The starting design is a 90-residue minibinder directed at a BolA-like protein from Apicomplexa.

Target sequence: MVRAVVEEKIRSALSPTILKLIDKSGGCGAAFDAVIVSSLFEGKSLLDRHRLVNSALSEEMDKIHAFSMKCHTPKEWEEKNKNE

Starting binder: QKYILEEYSYTSKDGDKLFATLVKSVKDGKTYYFVFLEIEFPGEKDGESKFRRFETLKEAKDTMDKAFELIKEALDKGIKDYNLLSLLDQ

The two are predicted to dock like this:
Amino acid sequence: MVRAVVEEKIRSALSPTILKLIDKSGGCGAAFDAVIVSSLFEGKSLLDRHRLVNSALSEEMDKIHAFSMKCHTPKEWEEKNKNE
Amino acid sequence: QKYILEEYSYTSKDGDKLFATLVKSVKDGKTYYFVFLEIEFPGEKDGESKFRRFETLKEAKDTMDKAFELIKEALDKGIKDYNLLSLLDQ
Repeated sequence: MVRAVVEEKIRSALSPTILKLIDKSGGCGAAFDAVIVSSLFEGKSLLDRHRLVNSALSEEMDKIHAFSMKCHTPKEWEEKNKNE
Repeated sequence: QKYILEEYSYTSKDGDKLFATLVKSVKDGKTYYFVFLEIEFPGEKDGESKFRRFETLKEAKDTMDKAFELIKEALDKGIKDYNLLSLLDQ
């Protein structure tokens, strides 16, 4: 299943403390929204974080029609949720 | 094999950033085109990106060019909304 492979690739490459991955295509694995929280994003620009995730998914991109993502460090994530 | 065909960037007067990348992908005799859009709001230390797959270069470039200009206009008006990335779905 494309979703399971996408999740595995993100976990393997980024070791996220939080991964929220939503299949927006009714289980077809064609479109996803992701929130990825990883300490590996520390010190990286937002652009570099997004490109790191895209690189981890490079083999799966041919099966994905659309993919949206937000990439946070654990500290950034704690600050966002503290205000919620 | 993936090939970057075009890259664009824009920084609004507020310092908000927009990036677009057009990529050609050739694998196992199949060709796809990807448009990557990324918006950053540095004052909020936050950003979001989206990519979409296209089967033709014309569709990818037309969609990217339209979305880029519309998002650029929105950023110039001070709009700070990641839903702007949904213009890639149009």

The binder's fourth strand pairs with a target strand, with backbone hydrogen bonds from S49 to target M69 and from F51 to target F67. Binder F34, F36 and F51 gather around target M61, while binder F19, E38 and E40 face a helical patch formed by target L46, L47 and H50. All structures and outcomes here are computed predictions, untested by experiment.

Mutations always refer to the binder, and each variant is made from and compared with the incumbent, the best design so far.

What does S49A, in the fourth strand, do?

It is predicted to boost binding and is carried forward. Alanine keeps serine's backbone hydrogen bond to target M69 and its contact with target H50, and now packs against M69 too. A small nonpolar side chain seems to suit this spot better than a hydroxyl.

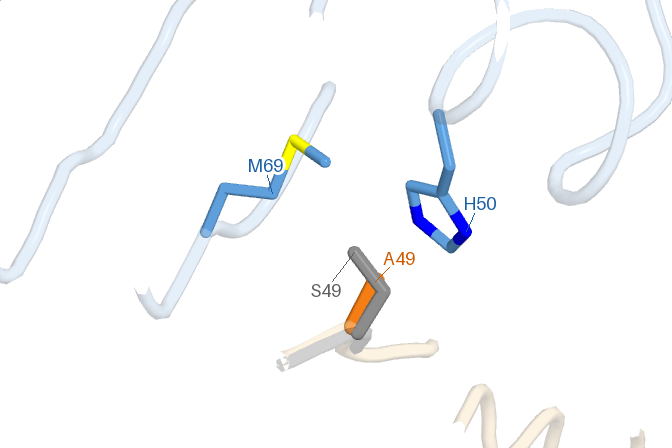
S49A beside target H50 and M69, with the old side chain in gray, the new one in orange and target residues in blue. Each close-up shows one of several predicted models, with close polar atoms joined by dashes; the discussion ignores those that don't recur across predictions.

How do E7M in the first strand and R52E in the fourth fare together?

The variant ranks about level, so the incumbent stays. Binder E7 only grazes target R51 in the incumbent, and methionine finds no steady partner. Position 52 skims target H65 and A66 with either charge. Shifts elsewhere, including a new salt bridge from binder D89 to target K24, bring no net gain.

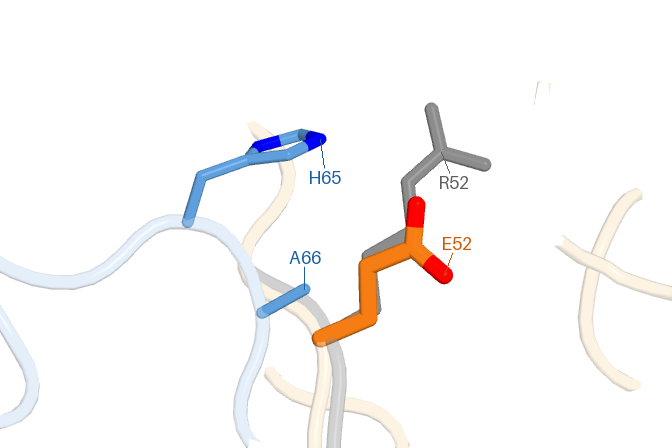
R52E near target H65 and A66.

What follows from Y82D, in the second helix?

Computed binding goes up, and the mutation is kept. The tyrosine hardly reaches target K70, whereas aspartate forms a salt bridge with it. An opposite charge appears to serve this lysine better than a loosely placed ring.

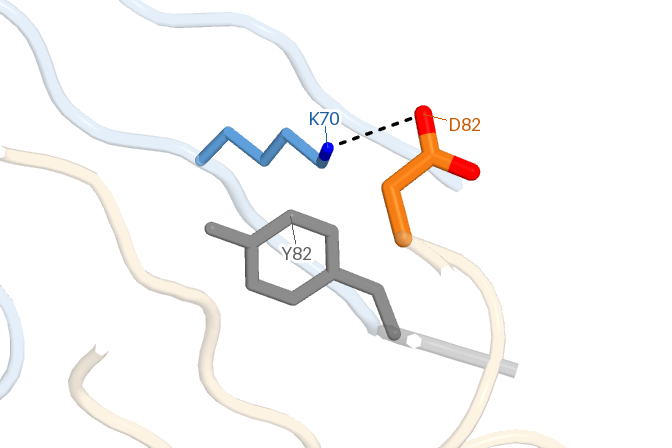
Y82D with target K70.

What happens with F51L and R52N, neighbors in the fourth strand?

This variant is predicted to bind more weakly and is dropped. Phenylalanine packs against target M61, I64 and F67, but leucine against M61 alone, and binder F36 loses its hold on target N54 and M61. The new asparagine rests on target A66. Thinner hydrophobic packing is the likely cause, though the mutations are not tested separately.

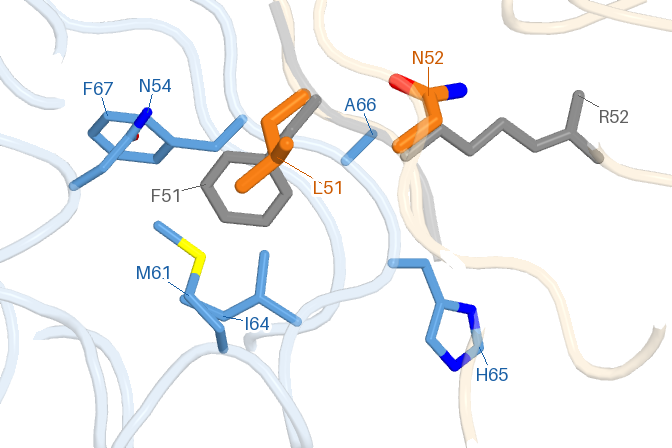
F51L and R52N among target M61, I64, A66 and F67.

What if the same positions take F51E and R52M?

Computed binding goes down sharply, leaving the incumbent in place. Glutamate keeps the backbone pairing and hydrogen bonds to target N54, but the ring's packing on target M61, I64 and F67 disappears, and binder F36 shifts toward target L47 and H50. Methionine at 52 remains as peripheral as arginine. A charge in the hydrophobic cluster is probably the main cost.

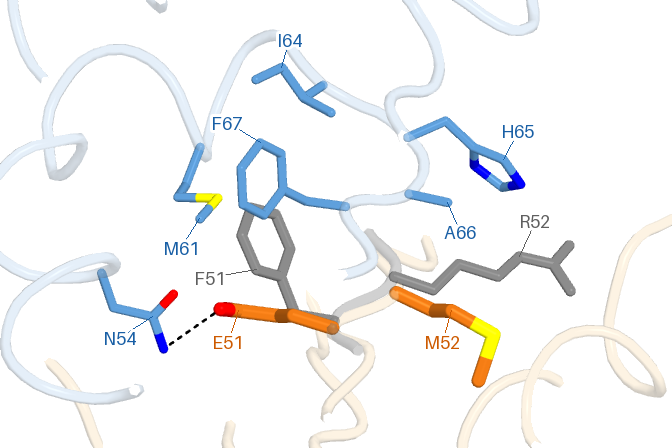
F51E and R52M among target N54, M61, I64, A66 and F67.

Where do E40I in the third strand and E48A in the fourth leave the design?

It ranks higher and becomes the incumbent. Isoleucine lies against both target L46 and L47, where glutamate meets only L46, and a nonpolar side chain is a natural partner for leucines. Alanine at 48 gives up most of the contact with target K70. Either mutation, or both, could account for the gain.

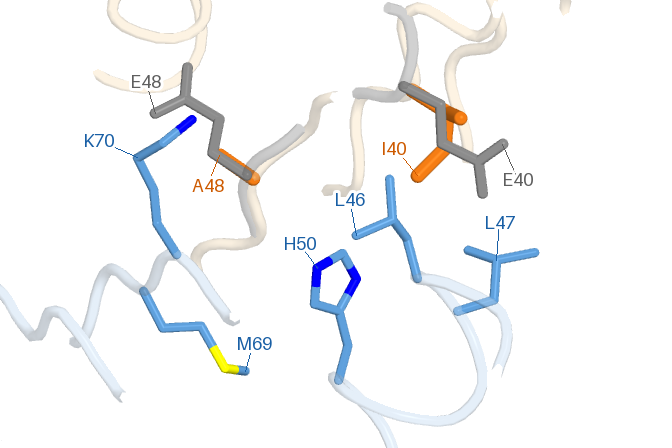
E40I and E48A with target L46, L47, H50, M69 and K70.

What comes of F19Y in the second strand with E38D in the third?

The pair is predicted to bind more tightly, and both mutations are adopted. Either ring at 19 covers target L47. The shorter acid at 38 also stays against L47, but trades a salt bridge with target R51 for a hydrogen bond to target H50. Binder K2 regains a hydrogen bond to the backbone of target S58. The H50 bond plausibly helps, though this variant does not isolate it.

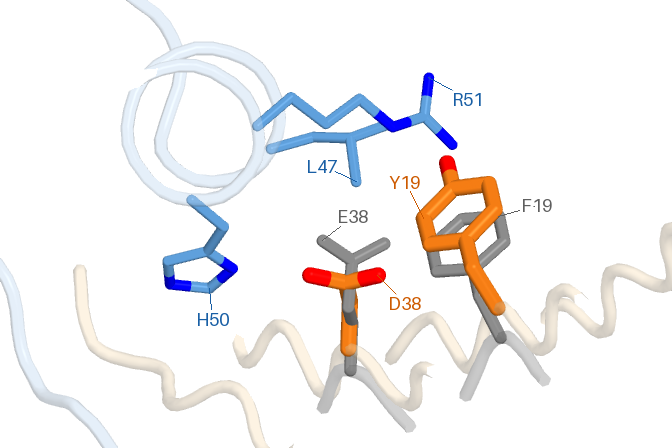
E38D and F19Y beside target L47, H50 and R51.

How does the fourth strand respond to F51P?

The variant ranks far lower and is discarded. No reliable bound arrangement emerges, so its contacts cannot be read. Proline lacks both the aromatic ring that meets target M61, I64 and F67 and the backbone NH used in strand pairing, which likely explains the fall.

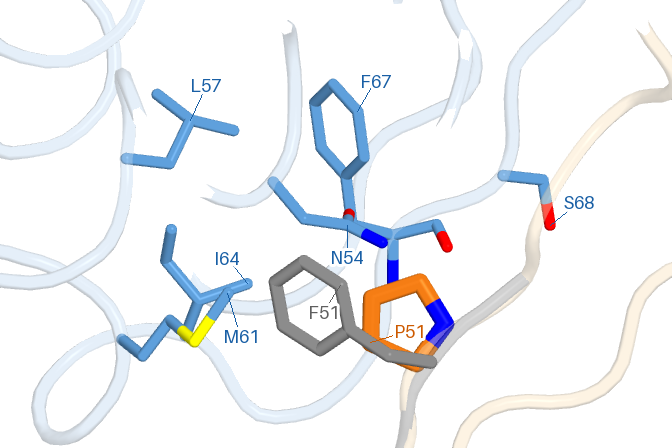
F51P laid onto the incumbent's pose, near target M61, I64 and F67.

What is the effect of I40F in the third strand with A49P in the fourth?

Together they are predicted to diminish binding greatly, and neither is kept. The binder can no longer be placed on the target with confidence. Proline would be expected to disrupt alanine's backbone pairing with target M69, although the larger ring next to target L46 may contribute.

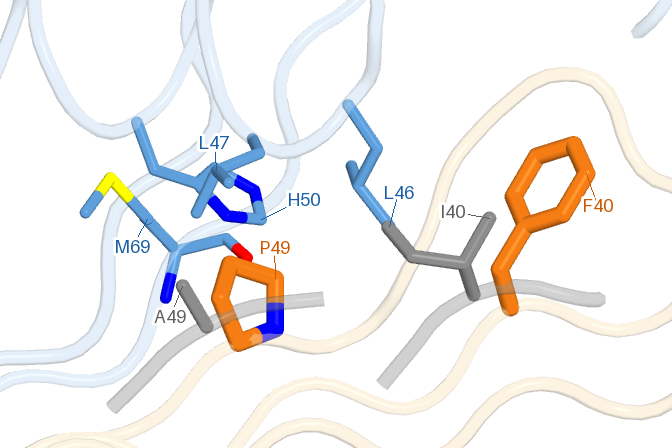
A49P and I40F with target L46, L47, H50 and M69.

What about two tyrosines in the third strand, F36Y and I40Y?

Computed binding goes down, so the incumbent stands. Position 36 still meets target N54 and M61, and position 40 still meets target L46. Binder K2 loses its bond to target S58, while binder K27 gains a salt bridge to target D62. These contacts do not clearly explain the decline.

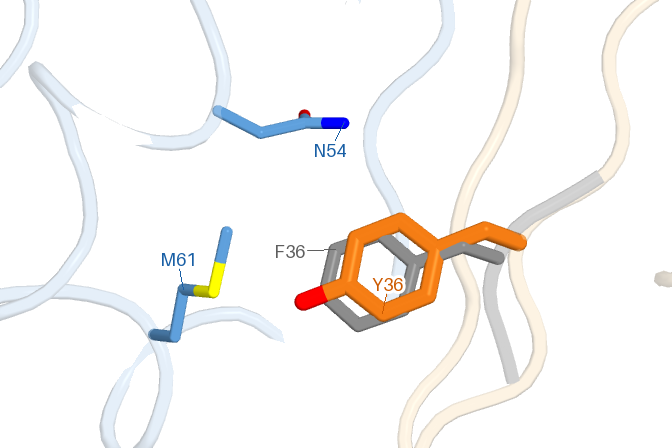
F36Y beside target N54 and M61.

How do Y32F and F34P, also in the third strand, compare with the incumbent?

Predicted binding is about the same, and they are not adopted. Proline loses the contact that F34 makes with target M61, but the ring at 32 picks up M61 while staying on target D62. That may compensate, as may a new salt bridge from binder K27 to D62.

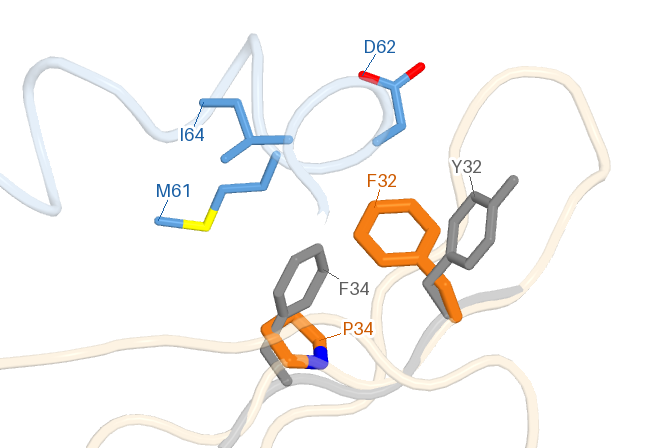
Y32F and F34P near target M61, D62 and I64.

What results from K27E in the second strand and A49L in the fourth?

The variant is predicted to bind much more weakly and is set aside. Lysine's hydrogen bond to the backbone of target E59 gives way to a negative charge close to target D62. Leucine retains alanine's contacts with target H50 and M69, but is considerably bulkier. Repulsion, crowding or both could be responsible.

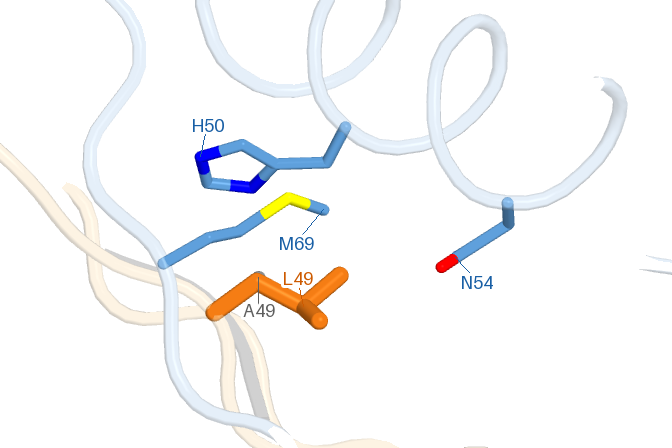
A49L with target H50, N54 and M69.

Does Y19I, in the second strand, change the ranking?

It ranks much the same, and tyrosine stays. Isoleucine covers target L47 as the ring does, and binder E7 forms a salt bridge with target R51. This suggests that the leucine does not require an aromatic partner.

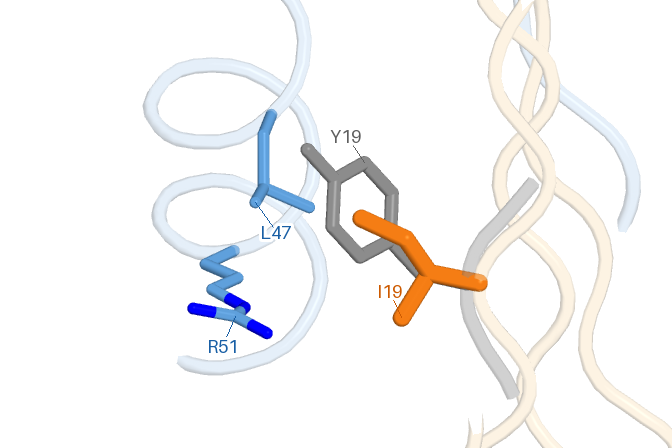
Y19I near target L47 and R51.

What happens when F51P in the fourth strand is combined with D82W in the second helix?

Computed binding drops steeply, and the incumbent is unchanged. The prediction yields no trustworthy placement. Tryptophan removes the charge that pairs with target K70, but F51P alone already causes a large fall, so little can be concluded about D82W.

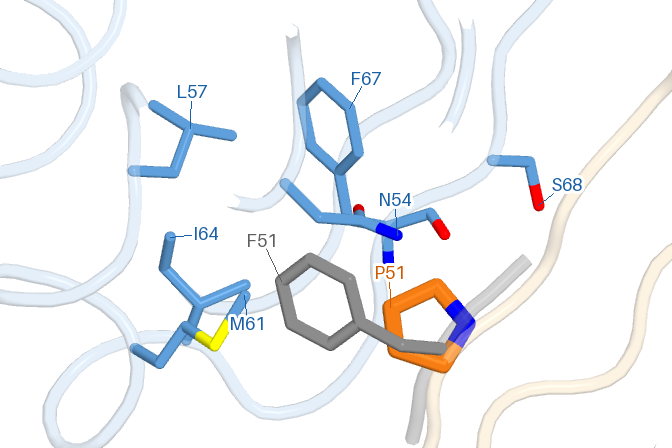
F51P superimposed on the incumbent's pose, with target N54, L57, M61, I64, F67 and S68.

What does K27R do in the second strand?

It leaves computed binding essentially unchanged, so lysine remains. Arginine preserves the positive charge and the hydrogen bond to the backbone of target E59. Its added packing against that residue brings no evident benefit.

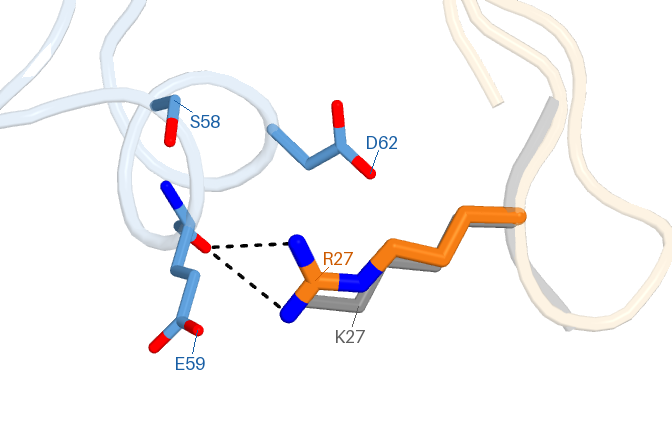
K27R beside target S58, E59 and D62.

How does the design fare with Y19W in the second strand and A48F in the fourth?

It ranks lower, and both are dropped. Tryptophan stays on target L47, and phenylalanine presses against target K70, which alanine only brushes. Meanwhile binder D46 loses its salt bridge to K70, binder G47 its backbone hydrogen bond to K70, and binder K50 its hydrogen bond to target S68. The ring at 48 may displace this polar network, though tryptophan could share the blame.

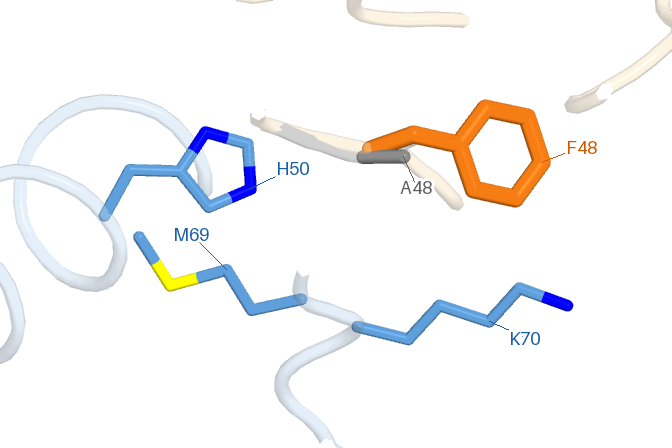
A48F with target H50, M69 and K70.

What is the outcome of D38V, in the third strand?

It is predicted to diminish binding, and aspartate is retained. Valine maintains the contact with target L47 but cannot hydrogen bond to target H50, and the bond from binder G47 to target K70 also goes. This single mutation supports the idea that position 38 benefits from a polar link to the histidine.

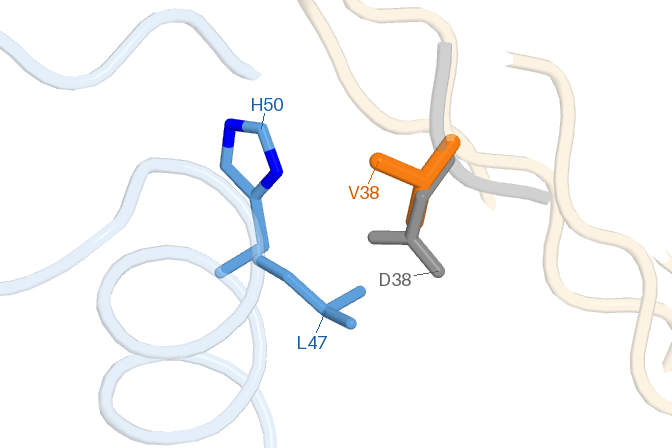
D38V beside target L47 and H50.

The best design overall carries F19Y, E38D, E40I, E48A, S49A and Y82D. It ranks far higher than the starting design, and its interface is predicted with confidence.

Final binder: QKYILEEYSYTSKDGDKLYATLVKSVKDGKTYYFVFLDIIFPGEKDGAAKFRRFETLKEAKDTMDKAFELIKEALDKGIKDDNLLSLLDQ

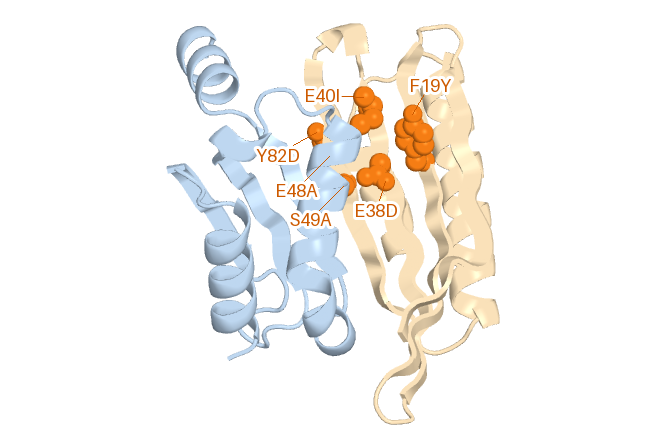
The final complex, with the target in pale blue, the binder in pale orange and side chains that differ from the start as orange spheres.

Against this target, the predictions favor a binder strand that pairs through positions 49 and 51 with target M69 and F67. Phenylalanine is preferred at 51, where it meets target M61, I64 and F67 with binder F36 close by, and alanine is preferred at 49. Binder R53 extends the backbone pairing to target H65, though it is never varied.

Over target L46 and L47, the favored combination has isoleucine at 40, tyrosine or isoleucine at 19, and aspartate at 38 to hydrogen bond with target H50. Target K70 is best served by aspartate at 82, in a design that also has binder D46 and a small residue at 48. Lysine and arginine do about equally well at 27, near the target's acidic E59 and D62.

The predictions most clearly disfavor proline at 51, and they also count against valine at 38. Evidence from paired mutations adds cautions against proline or leucine at 49, leucine or an acid at 51, an acid at 27, and aromatic rings at 40 or 48.